Q: What is the target, and where does the binder sit on it?

A: It is ribonuclease P protein component 4 from an unclassified member of Candidatus Altiarchaeales, part of the enzyme that trims precursor tRNA. The site spans strands, adjoining loops and parts of nearby helices. All structures and outcomes here are computed, not measured.

Q: These are the sequences, the second being a 67-residue minibinder.

Target: MQRRAGKINQRKIAEERIKILFDKADCESLNSDFEQANRYVDAARKIAMKYNVRIKSEFKRKFCKFCHHYLLPAKTASVRLDSREHRVVIKCFKCKRMMFYPYTREIKMRRREKVSAVNQ

Starting binder: NEELIREAFRALEELQEKIDSPEAEAILERFQRAINDLAENSGPGEHAEFIGLLRRSYRILSALVHQ

In silico complex, binder last:
């Protein structure tokens, strides 16, 4: 019989460890040790998978969703505005793929409304 | 606020391109000013994710400039 309180404590500990690993990845990337920064990202992702915890969006933006390398503006990634589409564009220099983030709630709501209308 | 958003990202893009140049310090100061102008001219919570992204980028790029 698996204790509910024991699982909650394991997930809380995992969330704390993930935060610490991303803090360490930040430090290593600023010291230009991107291999070590990537190893910290890998460790955080493994912990999240092992304990079935969701990595918070603030940490998700710190690594490429495709190749999982640490994203440091100017060094391993670029951040720019696409004002025509009202979105932030982050390009990973390792895999050359782009990630798109809407920057207003109005744009996010309009996208959601369009998807709902199509599904009618 | 669209013009203030554009100016902040213009400074960010220029700083990323010129991070290793002698101009980087001046661009970093302009970037900080643009973020502050945007924050001062935005209501509570308005553009919060946007301002957060810009502030994180400032912290990172400031550390790189001052290494």
């Amino acid at each position: 019989m698996q204790r509910r309180a024991g699982k909650i404590n394991q997930r809380k500990i995992a969330e704390e460890r993930i935060k610490i690993l991303f803090d360490k990845a930040d430090c290593e990337s600023l010291n230009s040790d991107f291999e070590q920064a990537n190893r910290y990202v890998d460790a955080a992702r493994k912990i999240a998978m092992k304990y079935n915890v969701r990595i918070k969006s603030e940490f998700k933006r710190k690594f490429c969703k495709f190749c999982h390398h640490y994203l440091l503006p100017a060094k391993t990634a670029s951040v720019r505005l696409d004002s025509r589409e009202h979105r932030v564009v982050i390009k990973c220099f390792k895999c050359k793929r782009m990630m798109f983030y809407p920057y207003t709630r109005e744009i996010k709501m309009r996208r959601r409304e369009k998807v709902s209308a199509v599904n009618q | 606020n669209e013009e203030l958003i554009r100016e902040a990202f213009r400074a960010l893009e220029e700083l990323q391109e010129k991070i290793d140049s002698p101009e980087a310090e001046a661009i970093l100061e302009r970037f900080q000013r643009a973020i502050n102008d945007l924050a001062e001219n935005s209501g509570p919570g308005e553009h919060a994710e946007f301002i957060g992204l810009l502030r994180r980028s400032y912290r990172i790029l400031s550390a790189l400039v001052h290494q």

How do they meet?

A: The binder's first helix lies along target strand residues V79 to L81, and its third helix reaches target L30, the loop around P73, and Y103. Each mutant is made from and compared with the best design so far, called the reference.

Q: What does L64Q do?

A: Binder L64, in the third helix, rests against target K75. The substitution is predicted to be neutral, so the starting design remains the reference. Glutamine only grazes target L72 and K75, suggesting that the leucine contact contributes little in this pose.

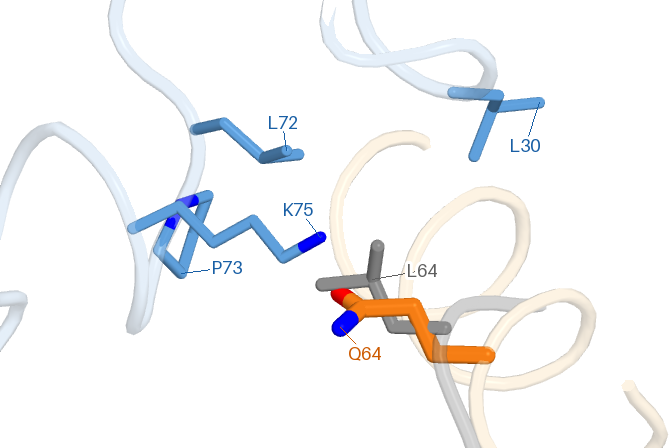
L64Q is shown with target L30, L72, P73 and K75, with the old side chain gray, the new one orange and the target residues blue. Here and below, any dashes link polar atoms that lie close in one sampled model; the text counts only contacts that most of the models share.

Q: What about F9V with F50S?

A: Binder F9, in the first helix, contacts target L81 and V88, while F50, in the third, meets target V88 and Y103. The mutant scores far below the reference and has no reliable pose. Removing both rings probably strips away hydrophobic packing around V88, though their separate contributions are unknown.

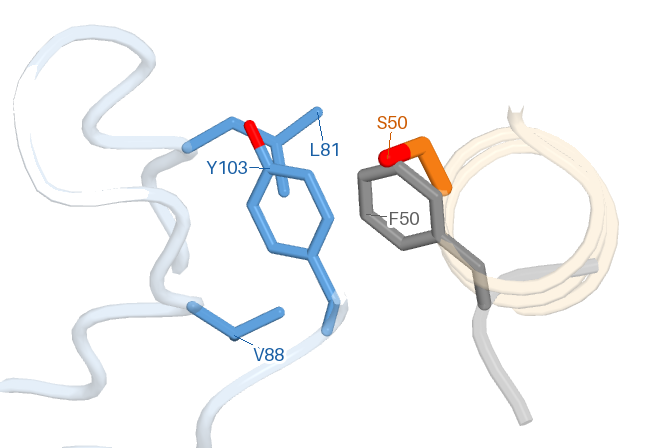
F50S is shown with target L81, V88 and Y103.

Q: How do R6Y and Q16I fare together?

A: Both are in the first helix. R6 just brushes target L81 and S83, whereas Q16 touches target A74 and S78 and hydrogen-bonds to the V79 backbone. This mutant is expected to be a much weaker binder, and its placement is uncertain. Isoleucine's side chain cannot make that hydrogen bond, a plausible cause, although R6Y may contribute.

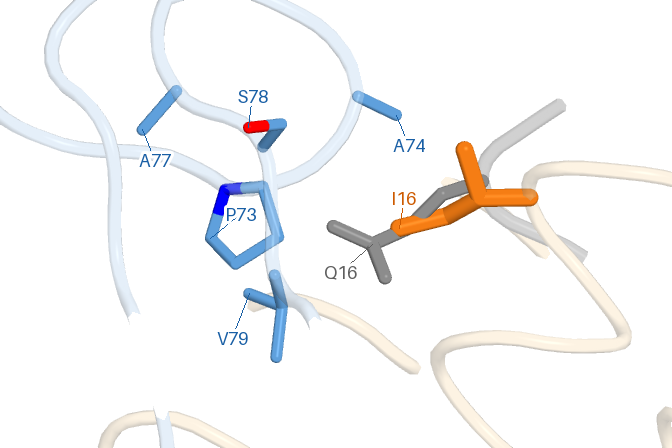
Q16I is shown with target A74, S78 and V79.

Q: And R6I with D20R?

A: Binder R6 has only those glancing contacts, and D20, in a loop, has no steady partner. The pair is predicted to be neutral and is not kept. I6 settles against target L81, while R20 finds no lasting contact. Neither original side chain seems essential here.

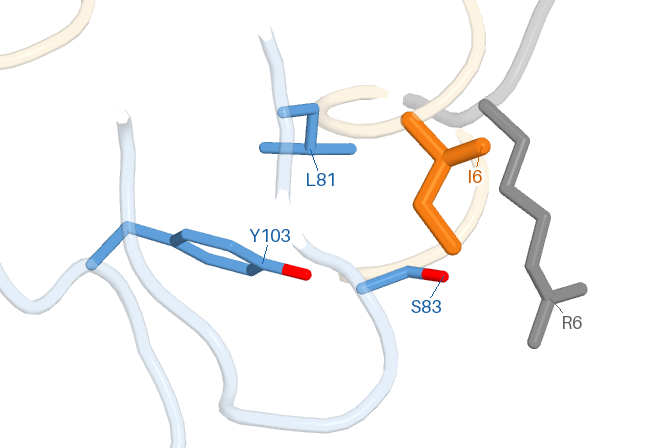
R6I is shown with target L81, S83 and Y103.

Q: What happens with L12I?

A: L12, in the binder's first helix, leans on target V79. The mutant comes out behind in the prediction. Isoleucine still touches V79, so the contacts do not explain the drop. Its branching close to the backbone may suit the helix or the local fit less well.

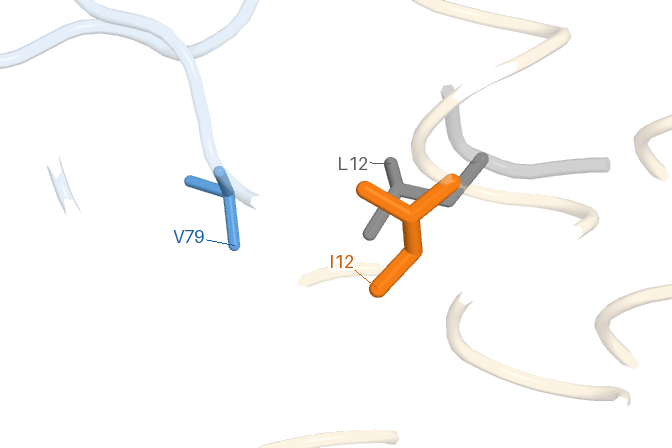
L12I is shown with target V79.

Q: How does I60Y compare?

A: I60, in the third helix, sits against target L30, L72 and P73. The mutant scores far above the starting design and becomes the reference. Tyrosine lies along target L72, A74 and K75, and binder E2, R6 and E49 gain contacts with target T104, Y103 and R61, respectively. The benefit may come both from the ring covering the loop and from a closer fit elsewhere.

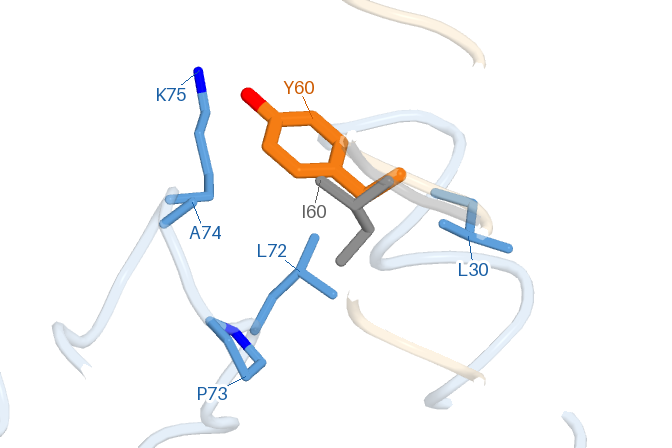
I60Y is shown with target L30, L72, A74 and K75, with the old binder laid onto the new pose.

Q: With Y60 in place, what does R56Y do?

A: Binder R56, a helical turn from Y60, hydrogen-bonds to target Y70 and touches target K62, despite their shared positive charge. The substitution is predicted to be strongly deleterious. Y56 contacts target K62, Y70, L72 and P73 but lacks the hydrogen bond. Binder Y60 also trades target A74 for L30, and binder L53 loses target P73. In this setting, the two tyrosines may compete for room along the loop.

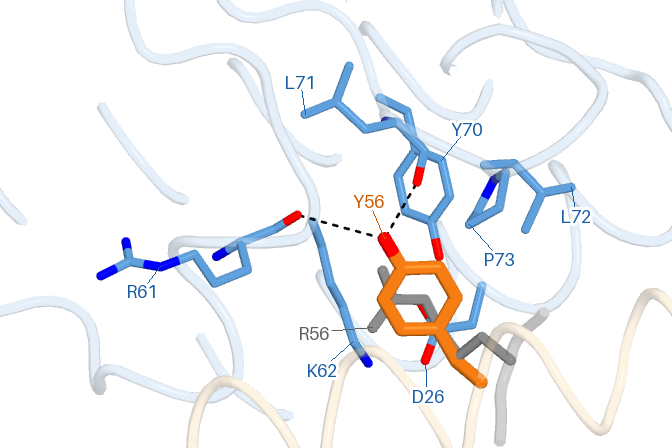
R56Y is shown with target K62, Y70, L72 and P73.

Q: What about I19V with Y60M?

A: Binder loop residue I19 has no steady contact, and Y60 covers target L72, A74 and K75. The mutant comes out ahead in the prediction, and both substitutions enter the reference. V19 reaches target A74, while M60 fits against target D26, L30 and L72. The pose shifts, bringing binder I5 onto target L81 and Q16 onto target P73 and S78, as binder E2 and R6 lose packing around target Y103. Flexible methionine may suit the space between helix and loop, but the credit cannot be divided.

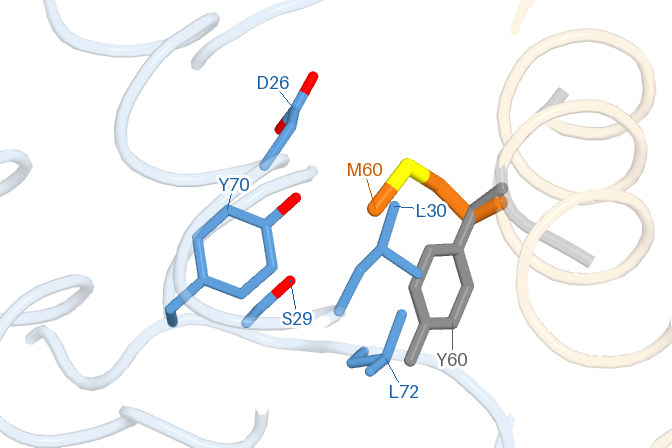
Y60M is shown with target D26, L30 and L72, with the old binder laid onto the new pose.

Q: What comes of M60Y with L64D?

A: Binder M60 holds those contacts, and L64 now touches target L30, L72 and K75. The mutant scores far below the reference. The pose shifts, Y60 returns to target L72, A74 and K75, and D64 has no stable partner. Since tyrosine serves well in an earlier reference, a charge beside the target's leucines is a likely liability, though losing methionine may add to it.

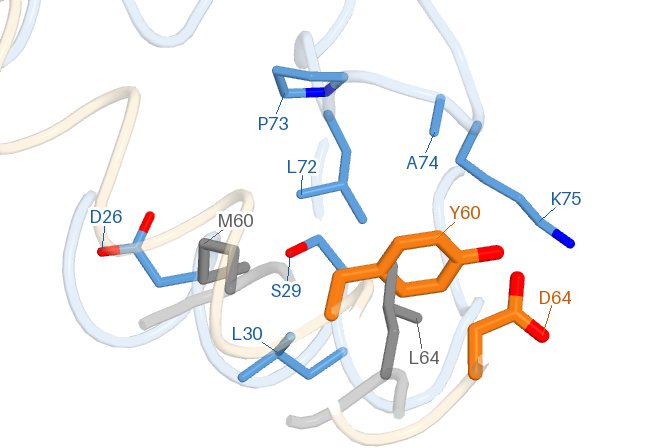
M60Y and L64D are shown with target D26, L30, L72, A74 and K75.

Q: And I5R with E13W?

A: In the first helix, I5 touches target L81, while E13 lies against target R80 and hydrogen-bonds to the L81 backbone. A much weaker binder is expected. R5 contacts target Y103 and forms a salt bridge with target E106, but W13 only skims target V79 and R80. The new salt bridge apparently cannot offset the looser hold on the strand, and either substitution could be responsible.

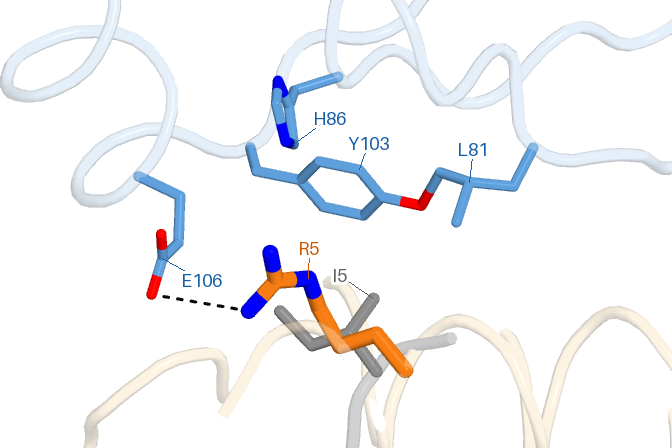
I5R is shown with target L81, Y103 and E106.

Q: How does E2L with M60R fare?

A: E2, early in the first helix, hydrogen-bonds to target H86, and M60 sits among target D26, L30 and L72. The pair comes out far behind in the prediction. L2 meets target Y103, while R60 touches target L30, Y70 and L72 and hydrogen-bonds to Y70 and the L71 backbone. These contacts offer no clear explanation. Partly burying a charge among leucines may be costly, as may losing the H86 bond.

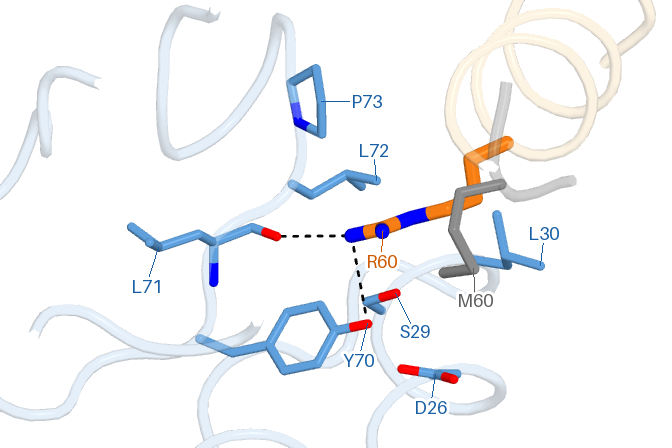
M60R is shown with target L30, Y70, L71 and L72.

Q: What does E13M do alone?

A: Binder E13 contacts target R80 and the L81 backbone. The substitution is predicted to be deleterious. Methionine stays against R80 but loses the hydrogen bond, and new polar contacts from binder E2 to target Y103 and binder R59 to target D26 do not compensate. An uncharged, nonpolar side chain is probably a poorer match for an arginine and an exposed backbone.

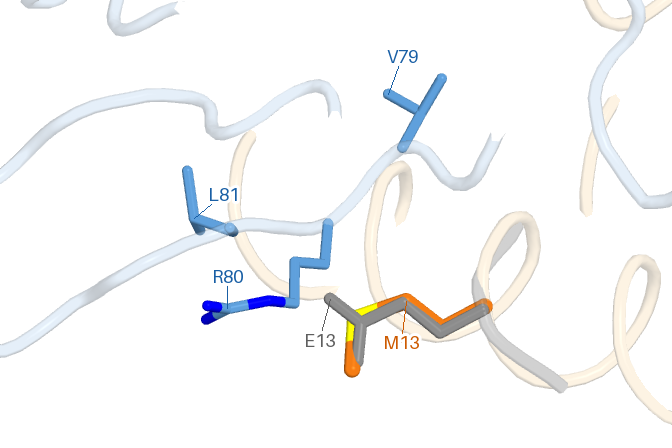
E13M is shown with target V79, R80 and L81.

Q: What about Q16W with E49T?

A: Binder Q16 nestles among target P73, A74, S78 and V79, bonding to the V79 backbone. E49, in the third helix, forms a salt bridge with target R61. The mutant scores far below the reference, with no dependable pose. Tryptophan may be too bulky for that niche, and threonine cannot form the salt bridge, but these effects are not separated.

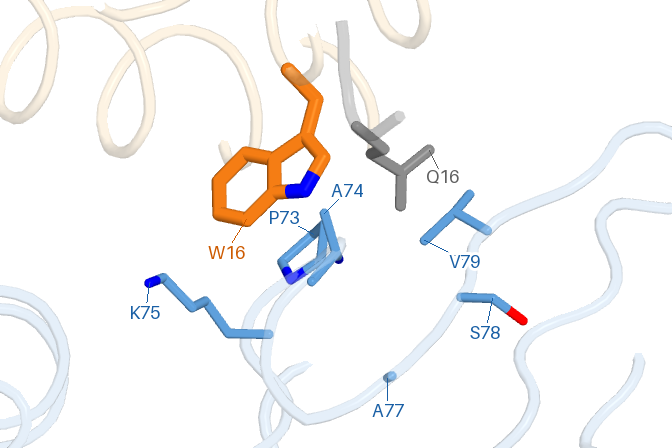
Q16W is shown with target P73, A74, S78 and V79.

Q: And F9H with E49M?

A: Binder F9 covers target L81 and V88, and E49 pairs with target R61. Together the substitutions are predicted to be strongly deleterious. Neither new residue keeps a steady contact, and the pose shifts, separating binder I5 and E13 from target L81 and binder Q16 from target P73. The more polar histidine may anchor the first helix poorly, although the lost salt bridge could also matter.

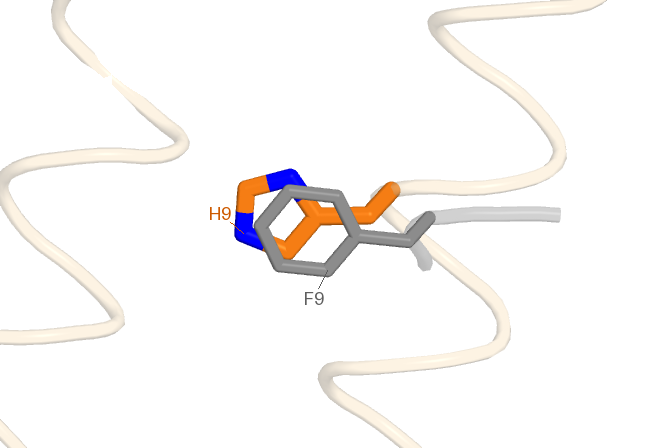
F9H is shown with the old binder laid onto the new pose and no target residue near enough to draw.

Q: What happens with F50L and R56Y?

A: Binder F50 touches target V88 and Y103, and R56 now rests on target E58. The mutant is expected to be a stronger binder and becomes the reference. L50 keeps the Y103 contact, while Y56 lies against target K62 and P73 and hydrogen-bonds to target Y70 and the L71 backbone. Binder R59 also pairs with target D26, and binder E2 bonds to target Y103. R56Y scores far lower beside Y60, so M60 may leave it room to make these bonds. However, F50L and I19V also distinguish the two cases.

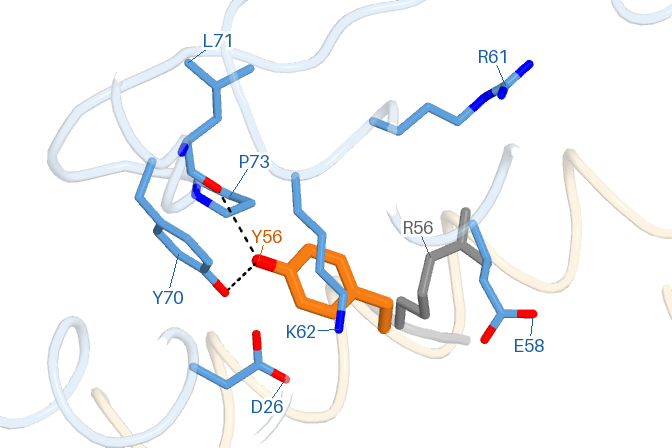
R56Y is shown with target K62, Y70, L71 and P73.

Q: How does H47Y with Y56W compare?

A: Binder loop residue H47 hydrogen-bonds to the target Y103 backbone, and Y56 bonds to target Y70 and L71. The mutant scores about level with the reference, which stays. Y47 rests against Y103, while W56 retains target K62 and P73 and bonds to target D26 instead. The new interactions may roughly balance those lost.

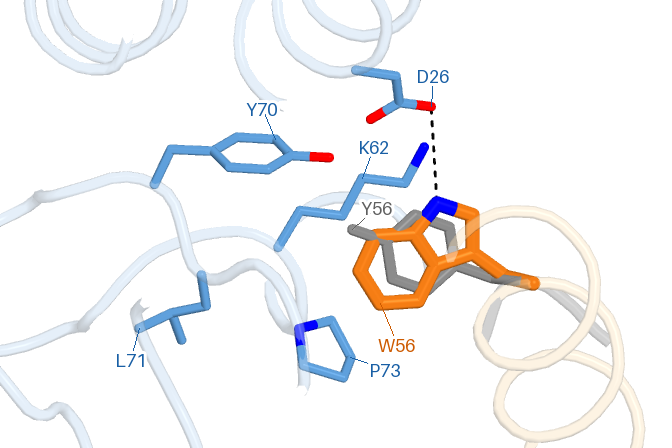
Y56W is shown with target D26, K62, Y70 and P73.

Q: What does E13D do?

A: Binder E13 still touches target R80 and bonds to the L81 backbone. Shortening it is predicted to be neutral, so the reference keeps glutamate. Aspartate gives up the backbone bond but forms a salt bridge with R80. Since methionine also loses that bond and scores lower, an acidic group able to make either interaction seems to be what counts.

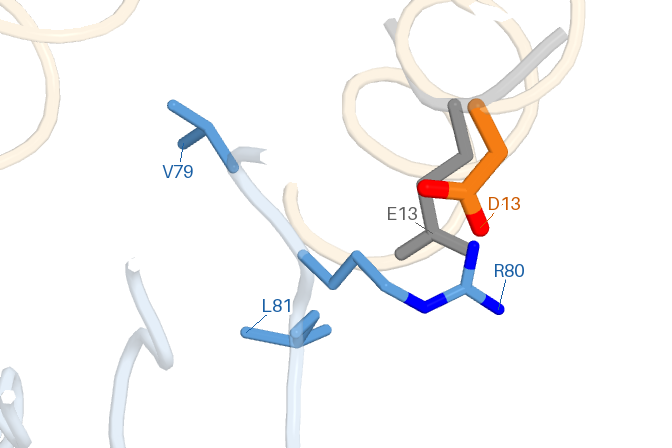
E13D is shown with target V79, R80 and L81.

Q: Which design ranks best overall?

A: The one carrying I19V, F50L, R56Y and I60M relative to the start. It scores far above the starting design, and its interface is predicted with confidence.

Final binder: NEELIREAFRALEELQEKVDSPEAEAILERFQRAINDLAENSGPGEHAELIGLLRYSYRMLSALVHQ

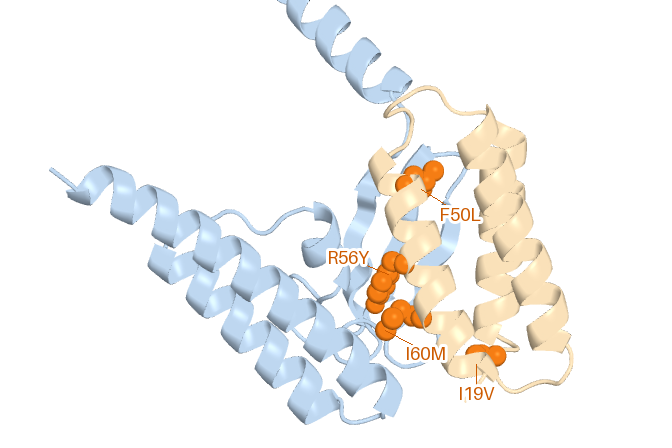
The final complex is shown with the target pale blue, the binder pale orange and the side chains that differ from the start as orange spheres.

Q: What does this target want from a binder?

A: Along the target strand, the predictions favor hydrophobic binder residues I5, F9 and L12 against target V79, L81 and V88. They also favor an acid at binder position 13 beside target R80, and Q16 bonding to the target V79 backbone. The evidence for positions 5, 9 and 16 comes only from paired substitutions.

In the third helix, they favor M60 against target L30 and L72, combined with an aromatic hydrogen-bond donor at position 56, either tyrosine or possibly tryptophan. The best design also sets E49 opposite target R61, L50 on target Y103 and L64 near the target's leucines.

The predictions disfavor isoleucine at binder position 12, nonpolar residues at 13, and tyrosines at both 56 and 60. With less certainty, they also argue against a small or polar residue at 9, a hydrophobic replacement at 16, and the charges tried at 60 and 64.